# Mutating a nanobody against dihydrofolate reductase

The target is dihydrofolate reductase from *Cellulosilyticum*.

Target sequence: MICLIAAVSKNNQIGLHNQMPWHIPEDLAYFREVTSGHTVIMGRKTFESIGKPLPHRTNMVLTTNPNFSAEGVVVLHSLNEALELCKTTTEAVFVIGGGEIYKAFLPFAEYLYITLIDEVVEGDTCFPDYQKDFQLIKSTCSKSQTSTGHYFFFTLWKRIGH

Starting nanobody, numbered sequentially along the chain: QVQLVESGGGLVQAGGSLRLSCAASGRTSGIVVMGWFRQAPGKEREFVAAIDLYFDLTYYADSVKGRFTISRDNAKNTVYLQMNSLKPEDTAVYYCAASRSWSYPQREESYKYWGQGTQVTVSS

In silico complex, binder last:
């Protein structure tokens, strides 16, 4: 089962210059809890941003570079390779970014875990358009506020017609 | 709004050990990474070690890997750098740094808050 997990701004941004322009402590704790014990899939640029595999997870890196390797990760060289691996398990597989990887996996995702941040931010990378194909099934208000005094929402979306 | 204070620097013989401390105060609730950088005379400031506060991932420059250990004490908002097997080339001013961003913990530009530095001198 393929899931996407992302933090998305009011203006649909997920990053600037290959960096996430915000990290909210409560959202980072949520990300850790939701993905712990599961397989995570990321692009090479996202892996390089973190610098190491995330502990307590199976870390997979999708890249077209045939010579890429890193200690503690499974390297995948095509979307089809990743999709075939996802068919071998009933457990959730979390796509954690970046923007190109979200776009590639969105057509195959059953669930989206989207933290909606009520802030407009500068960015050069958008989360793909999902609302026409997914229905909101859960929304939980944060306990903390952003630096501008707004609550944010942990939302769960399910593919329509599945 | 975040203050960082280093301590534990000093003079030590080659092969010796020192433990640096960095105490964070002020609005620390948004800090997700803390790290150590150093600057030797006539050189650019360079990365030494970092720790993220949510996954406890540790990062080390190749030149210190196996000799230095970064750790933290959440009860005191303090990060430590245990420096073992010190060499003359470890002589530098050591700076504590903190970031609200989890990305690229080995890069100087990722860090917004900086301490004043503490001198470490390793004599041969």
């Amino acid at each position: 089962m393929i899931c996407l997990i992302a933090a998305v701004s009011k203006n649909n941004q997920i990053g600037l210059h290959n960096q996430m322009p915000w990290h909210i402590p409560e959202d980072l704790a949520y990300f850790r809890e939701v993905t712990s014990g599961h397989t995570v899939i990321m692009g090479r640029k996202t892996f390089e941003s973190i610098g190491k595999p995330l502990p307590h997870r199976t870390n997979m890196v999708l890249t077209t570079n045939p010579n890429f390797s890193a200690e503690g990760v499974v390297v995948l060289h095509s979307l089809n390779e990743a999709l075939e691996l996802c068919k071998t398990t009933t457990e959730a597989v979390f796509v954690i970014g970046g923007g190109e990887i979200y776009k590639a996996f969105l057509p195959f995702a059953e669930y989206l875990y989207i933290t909606l941040i009520d802030e407009v931010v500068e960015g050069d990378t958008c989360f793909p358009d999902y609302q026409k194909d997914f229905q909101l099934i859960k929304s939980t208000c944060s306990k903390s506020q952003t630096s501008t005094g707004h609550y944010f929402f942990f939302t769960l979306w399910k593919r329509i017609g599945h | 709004q975040v203050q960082l204070v280093e301590s534990g620097g000093g003079l030590v013989q080659a092969g010796g050990s020192l433990r640096l401390s960095c105490a964070a105060s002020g609005r620390t609730s948004g800090i997700v990474v803390m790290g150590w950088f150093r600057q030797a005379p006539g050189k650019e400031r360079e990365f030494v070690a970092a720790i993220d506060l949510y996954f406890d991932l540790t990062y080390y420059a190749d030149s210190v890997k196996g000799r230095f250990t970064i750790s933290r004490d959440n009860a005191k908002n303090t990060v430590y750098l245990q420096m073992n097997s010190l060499k003359p080339e470890d002589t530098a001013v050591y700076y504590c740094a903190a970031s609200r961003s989890w990305s690229y913990p080995q890069r100087e530009e990722s860090y917004k808050y900086w301490g004043q530095g503490t001198q470490v001198t390793v004599s041969s």

Every structure and binding effect described here is a computer prediction, not a measurement.

## Round 1: Y54E

The nanobody's Y54, in CDR2, packs against P25 and L28 of a target helix, and its backbone hydrogen-bonds to the target's R32. The mutation replaces its aromatic ring with a charged glutamate.

The result is a large predicted loss, so the starting design remains the running best. The variant has no reliable bound pose from which to read contacts. Proline and leucine offer a carboxylate nothing to pair with, so glutamate probably gives up nonpolar packing while paying to shed its water.

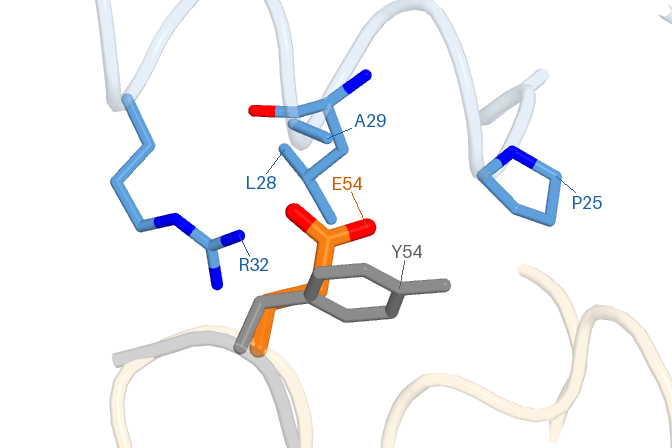
Y54E overlaid on the earlier pose near target P25, L28, A29 and R32, with the old side chain gray, the new one orange and target residues blue. Each close-up shows one of several predicted models, with close polar atoms joined by dashes; the text goes by what most predictions agree on, which may be fewer bonds.

## Round 2: F55M and Y59E

Both mutations fall in CDR2. F55 lies among the target's L28, F31, R32, L54, P55 and R57. Y59 hydrogen-bonds to the backbone of the target's I50 and rests against its G51 and K52.

Together they bring a large predicted loss and are dropped. No convincing complex emerges. Methionine may fill the site less well than a flat ring, and glutamate may fail to reproduce tyrosine's packing and hydrogen bond, but this round cannot separate the two effects.

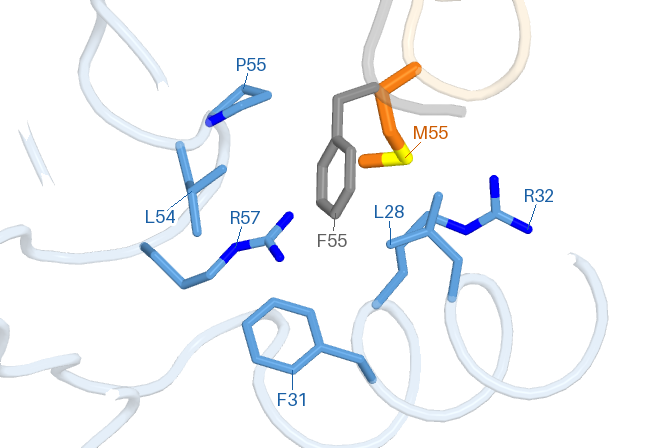
F55M superimposed on the earlier pose, among target L28, F31, R32, L54, P55 and R57.

## Round 3: G30A and R100L

These positions lie at the edge of the interface. G30, in CDR1, only grazes the target's P25, while R100, in CDR3, makes similarly faint contact with the target's H23.

The pair gives a predicted gain and becomes the running best. A30 and L100 touch the same residues just as lightly, so the contacts do not explain the result. Alanine could restrain a flexible loop, or leucine could remove an unhelpful charge. Neither mutation can be credited on its own.

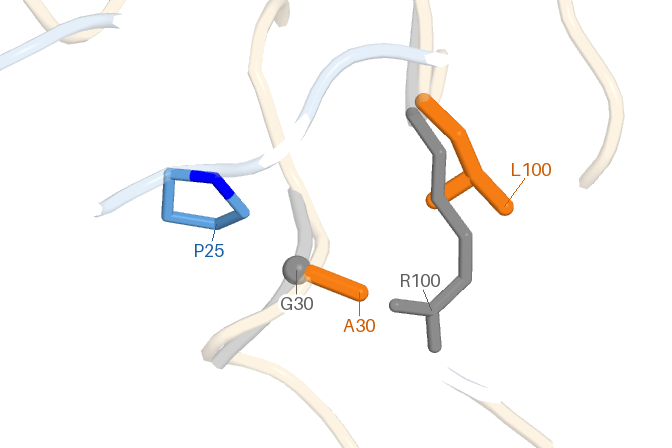
R100L and G30A, shown with target P25.

## Round 4: S101G

S101, in CDR3, brushes the target's M20 and H23. Glycine removes its side chain altogether.

A large predicted loss follows, and serine stays. The variant's placement on the target is uncertain. Light contact alone hardly accounts for so great an effect, but the serine hydroxyl may help position the loop, and glycine's extra backbone freedom could loosen it.

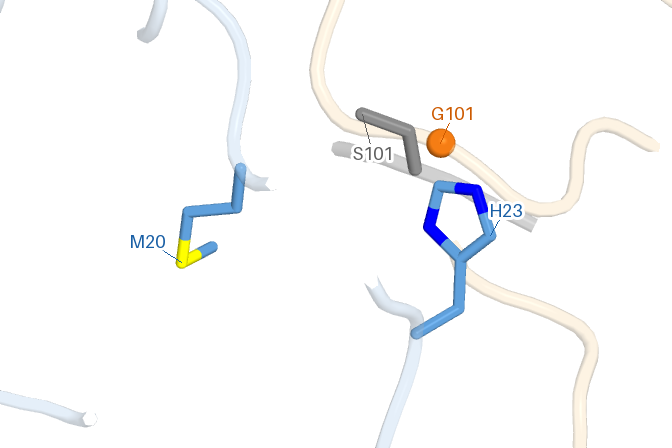
S101G beside target M20 and H23.

## Round 5: W102F and S103A

In the running best, W102 of CDR3 lies against the target's nonpolar L28, I50 and L54. Its neighbor S103 contacts the target's Q19. Both mutations make the side chain smaller.

This combination is set aside after a large predicted loss. F102 packs against the target's H23 and L28 but no longer against I50 or L54, and A103 trades the contact with Q19 for glancing ones with the target's N18 and S49. Either change could weaken the hold of CDR3.

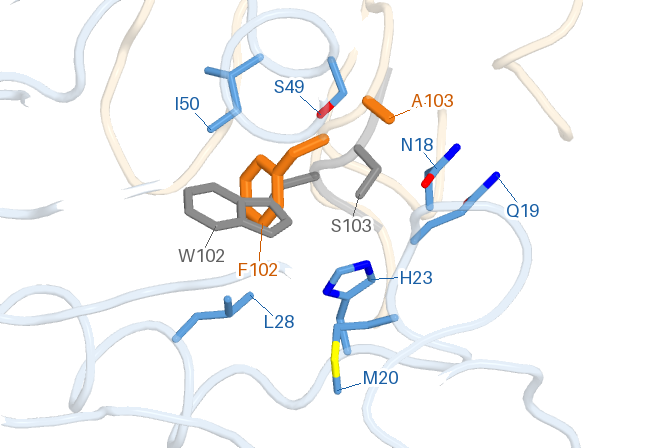
W102F and S103A among target N18, Q19, M20, H23, L28, S49 and I50.

## Round 6: S103A

Here S103 alone changes, losing the hydroxyl from the side chain that meets the target's Q19.

The outcome is a predicted loss, and the running best stands. A103 again only skims the target's N18 and S49. Contacts also disappear in CDR2, where Y54 leaves the target's A29 and F55 leaves the target's R32 and P55. Serine probably suits this polar spot and helps set the angle of the whole nanobody. Because the loss is smaller than in round 5, W102F appears to have added to the cost there.

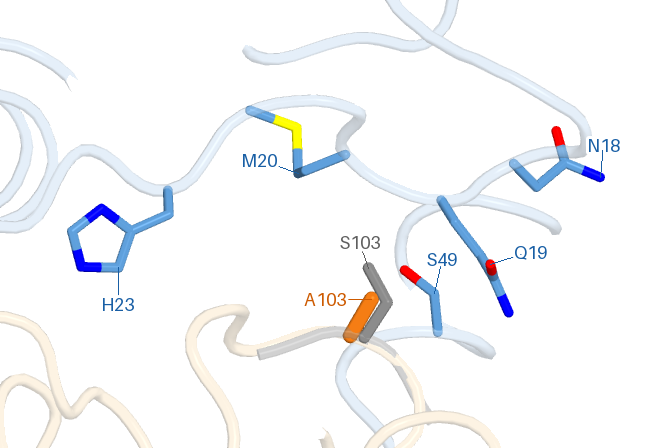
S103A near target N18, Q19, M20, H23 and S49.

## Round 7: S101Q

S101, with its light touch on the target's M20 and H23, now becomes glutamine, which is also polar but longer.

The mutation produces a large predicted loss and is discarded. No dependable binding geometry is found. Since both removing and lengthening the side chain fare poorly, this position may need a small polar group held close to the backbone.

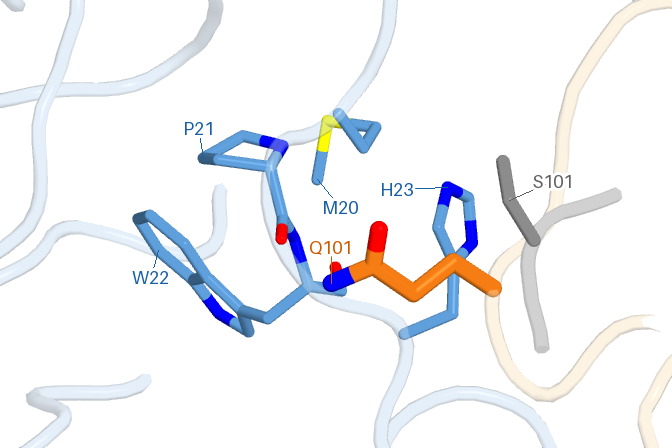
S101Q laid over the earlier pose, next to target M20, P21, W22 and H23.

## Round 8: Q106R

Q106, further along CDR3, has no persistent contact with the target. Arginine adds length and a positive charge.

The predicted loss is large, so Q106 is retained. The variant lacks a trustworthy pose, and the original contacts offer no explanation. An effect on loop shape or overall charge is possible, which suggests that a residue can matter without touching the target.

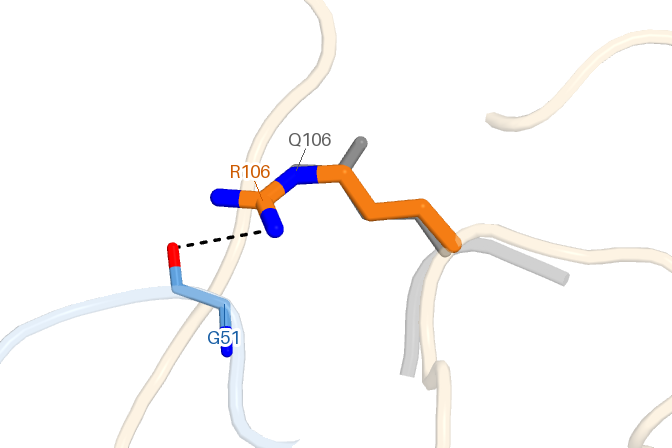
Q106R, shown with target G51.

## Round 9: Y54E and F55L

In the running best, Y54 covers the target's P25, L28 and A29 and keeps its backbone hydrogen bond to R32. F55 contacts the target's F31, R32, L54, P55 and R57. The mutations remove both CDR2 rings.

The running best is kept, as this variant shows a large predicted loss. It cannot be placed with confidence. Y54E was enough for such a loss in the starting design, so little can be concluded about leucine at position 55.

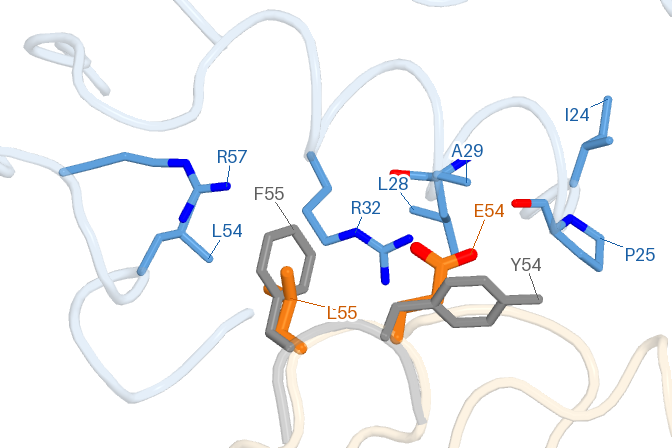
Y54E and F55L overlaid on the earlier pose, with target I24, P25, L28, A29, R32, L54 and R57.

## Round 10: Y54E and W102F

The nanobody's Y54 and W102 approach the target's L28 from different loops. Y54 also reaches the target's P25 and A29, and W102 its I50 and L54.

Changing both causes a large predicted loss, and neither mutation is carried forward. The model settles on no credible complex. Glutamate on the nonpolar helix face could explain this by itself, leaving the share of W102F unknown.

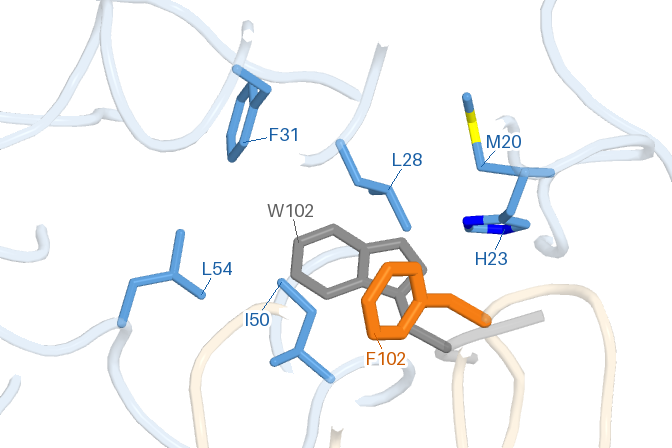
W102F superimposed on the earlier pose, among target M20, H23, L28, F31, I50 and L54.

## Round 11: Y54G and W102V

The same two positions shrink further. Glycine removes the ring that covers the target's P25, L28 and A29, while short, branched valine replaces the tryptophan against L28, I50 and L54.

The pair is rejected with a large predicted loss. Its bound arrangement is unresolved. Stripping so much nonpolar surface from around the target's L28 is a plausible cause, though the cost cannot be divided between the mutations.

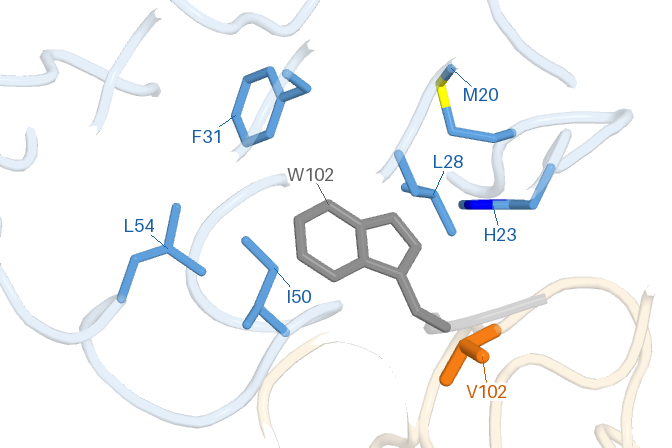
W102V laid over the earlier pose, with target M20, H23, L28, F31, I50 and L54.

## Round 12: Y54Q and T58A

Y54, on the target's P25, L28 and A29, becomes polar but uncharged. T58, also in CDR2, hydrogen-bonds through its backbone to the target's K52 and becomes alanine.

These mutations yield a large predicted loss, leaving the running best unchanged. No firm pose is obtained. Backbone hydrogen bonds can in principle survive either substitution, so lost ring packing or an altered loop shape is the likelier cause. Which mutation matters more remains open.

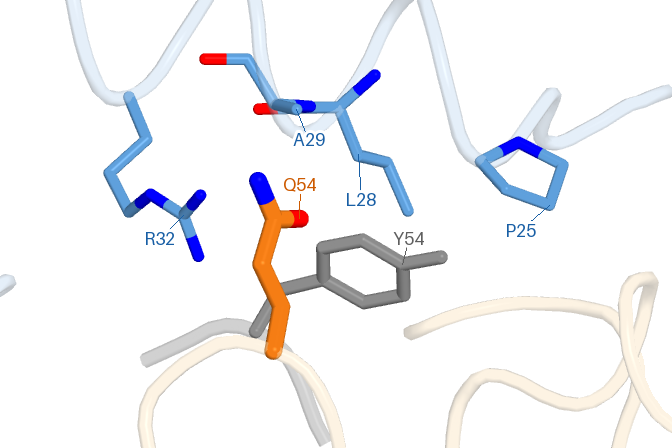
Y54Q overlaid on the earlier pose, beside target P25, L28, A29 and R32.

## Round 13: W102M

W102, against the target's L28, I50 and L54, becomes methionine, a nonpolar side chain that is slimmer and more flexible.

With a predicted gain, this variant becomes the running best. M102 packs against the target's H23 and L28, and its backbone hydrogen-bonds to H23. The nanobody's L100 also gains a backbone-to-backbone hydrogen bond with that histidine. Meanwhile, position 102 gives up the target's I50 and L54, and the nanobody's Y104 loses contact with the target's E48.

Methionine's flexibility may let CDR3 settle against H23. F102 packed against the same two residues in round 5 without these hydrogen bonds, although S103A clouds that comparison. The fit of the loop seems to count for more here than side-chain bulk.

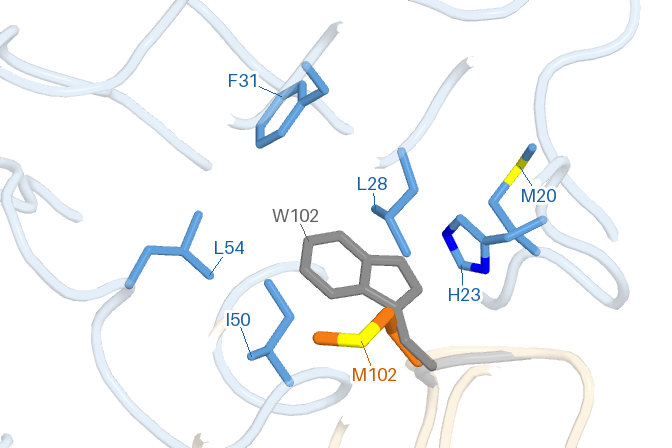
W102M among target M20, H23, L28, F31, I50 and L54.

## Round 14: Y59M

The nanobody's Y59 hydrogen-bonds to the backbone of the target's I50 and lies along G51 and K52. Methionine keeps nonpolar character but has neither ring nor hydroxyl.

Tyrosine stays, because the mutation gives a large predicted loss. The variant has no well-defined position on the target. A flat ring can lie close to a glycine while its hydroxyl reaches the neighboring backbone, and methionine probably cannot supply that combination.

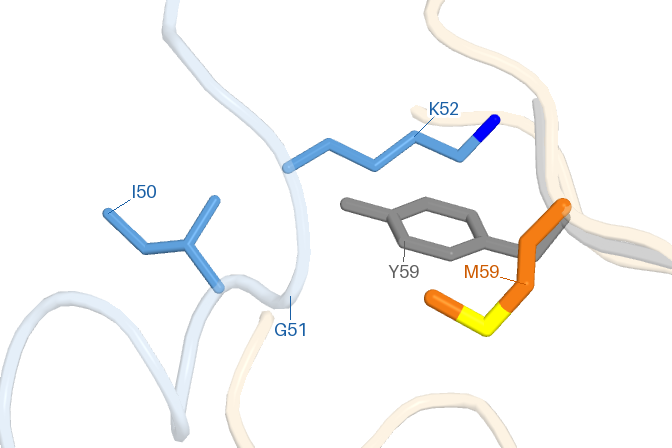
Y59M superimposed on the earlier pose, next to target I50, G51 and K52.

## Round 15: L57S and Y59V

The nanobody's L57 packs against the target's K52 and P55, close to where Y59 meets I50, G51 and K52. Both side chains are shortened, and position 57 becomes polar.

The pair incurs a large predicted loss and is not kept. The complex again cannot be modelled reliably. Both mutations probably remove packing from the long side chain of the target's K52, and valine cannot make tyrosine's hydrogen bond. The effect of L57S is not isolated.

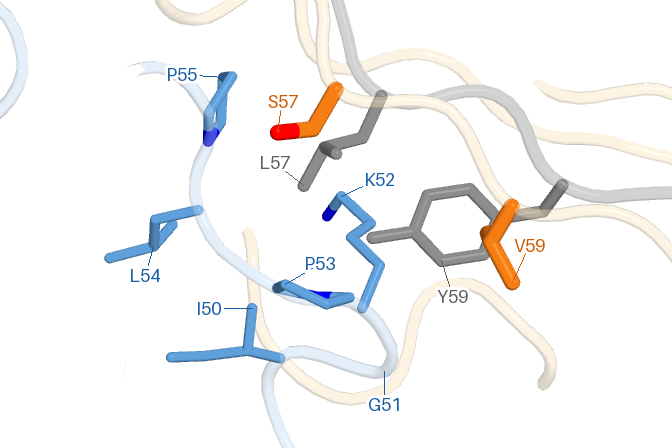
L57S and Y59V beside target I50, G51, K52, P53, L54 and P55.

## The resulting design

The best design overall is that of round 13, carrying G30A, R100L and W102M. It shows a large predicted gain over the starting nanobody, and its modelled interface is moderately confident.

Final sequence: QVQLVESGGGLVQAGGSLRLSCAASGRTSAIVVMGWFRQAPGKEREFVAAIDLYFDLTYYADSVKGRFTISRDNAKNTVYLQMNSLKPEDTAVYYCAASLSMSYPQREESYKYWGQGTQVTVSS

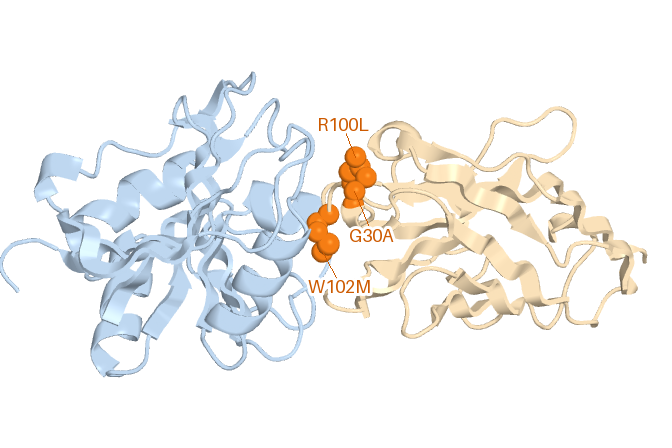
The whole final complex, with the target pale blue, the nanobody pale orange and the side chains that differ from the start as orange spheres.

## What this target wants from a binder

The predictions favor nonpolar cover around the target's L28, supplied by the nanobody's V32, Y54, F55 and M102. Y54 suits the helix face at P25 and A29, while F55 reaches the target's F31, R32, L54, P55 and R57. Along the target's stretch from I50 to P55, they favor tyrosine at nanobody position 59 for both packing and hydrogen bonding, supported by the side chain of L57 and the backbone of T58. Positions 55, 57 and 58 changed only in pairs, so their individual needs are less certain.

In CDR3, the predictions favor a flexible nonpolar methionine at 102, with the backbones of L100 and M102 bonded to the target's H23. Small polar serines are preferred at 101, which hydrogen-bonds to the backbone of the target's M20 in the final model, and at 103. The nanobody's Y104, never mutated, packs against the target's Q19 and S49 and forms a backbone hydrogen bond with S49. A30 and L100 are favored as a pair.

The predictions argue against a negative charge at nanobody position 54, removal of the CDR2 rings, glycine or glutamine at 101, alanine at 103 and arginine at 106.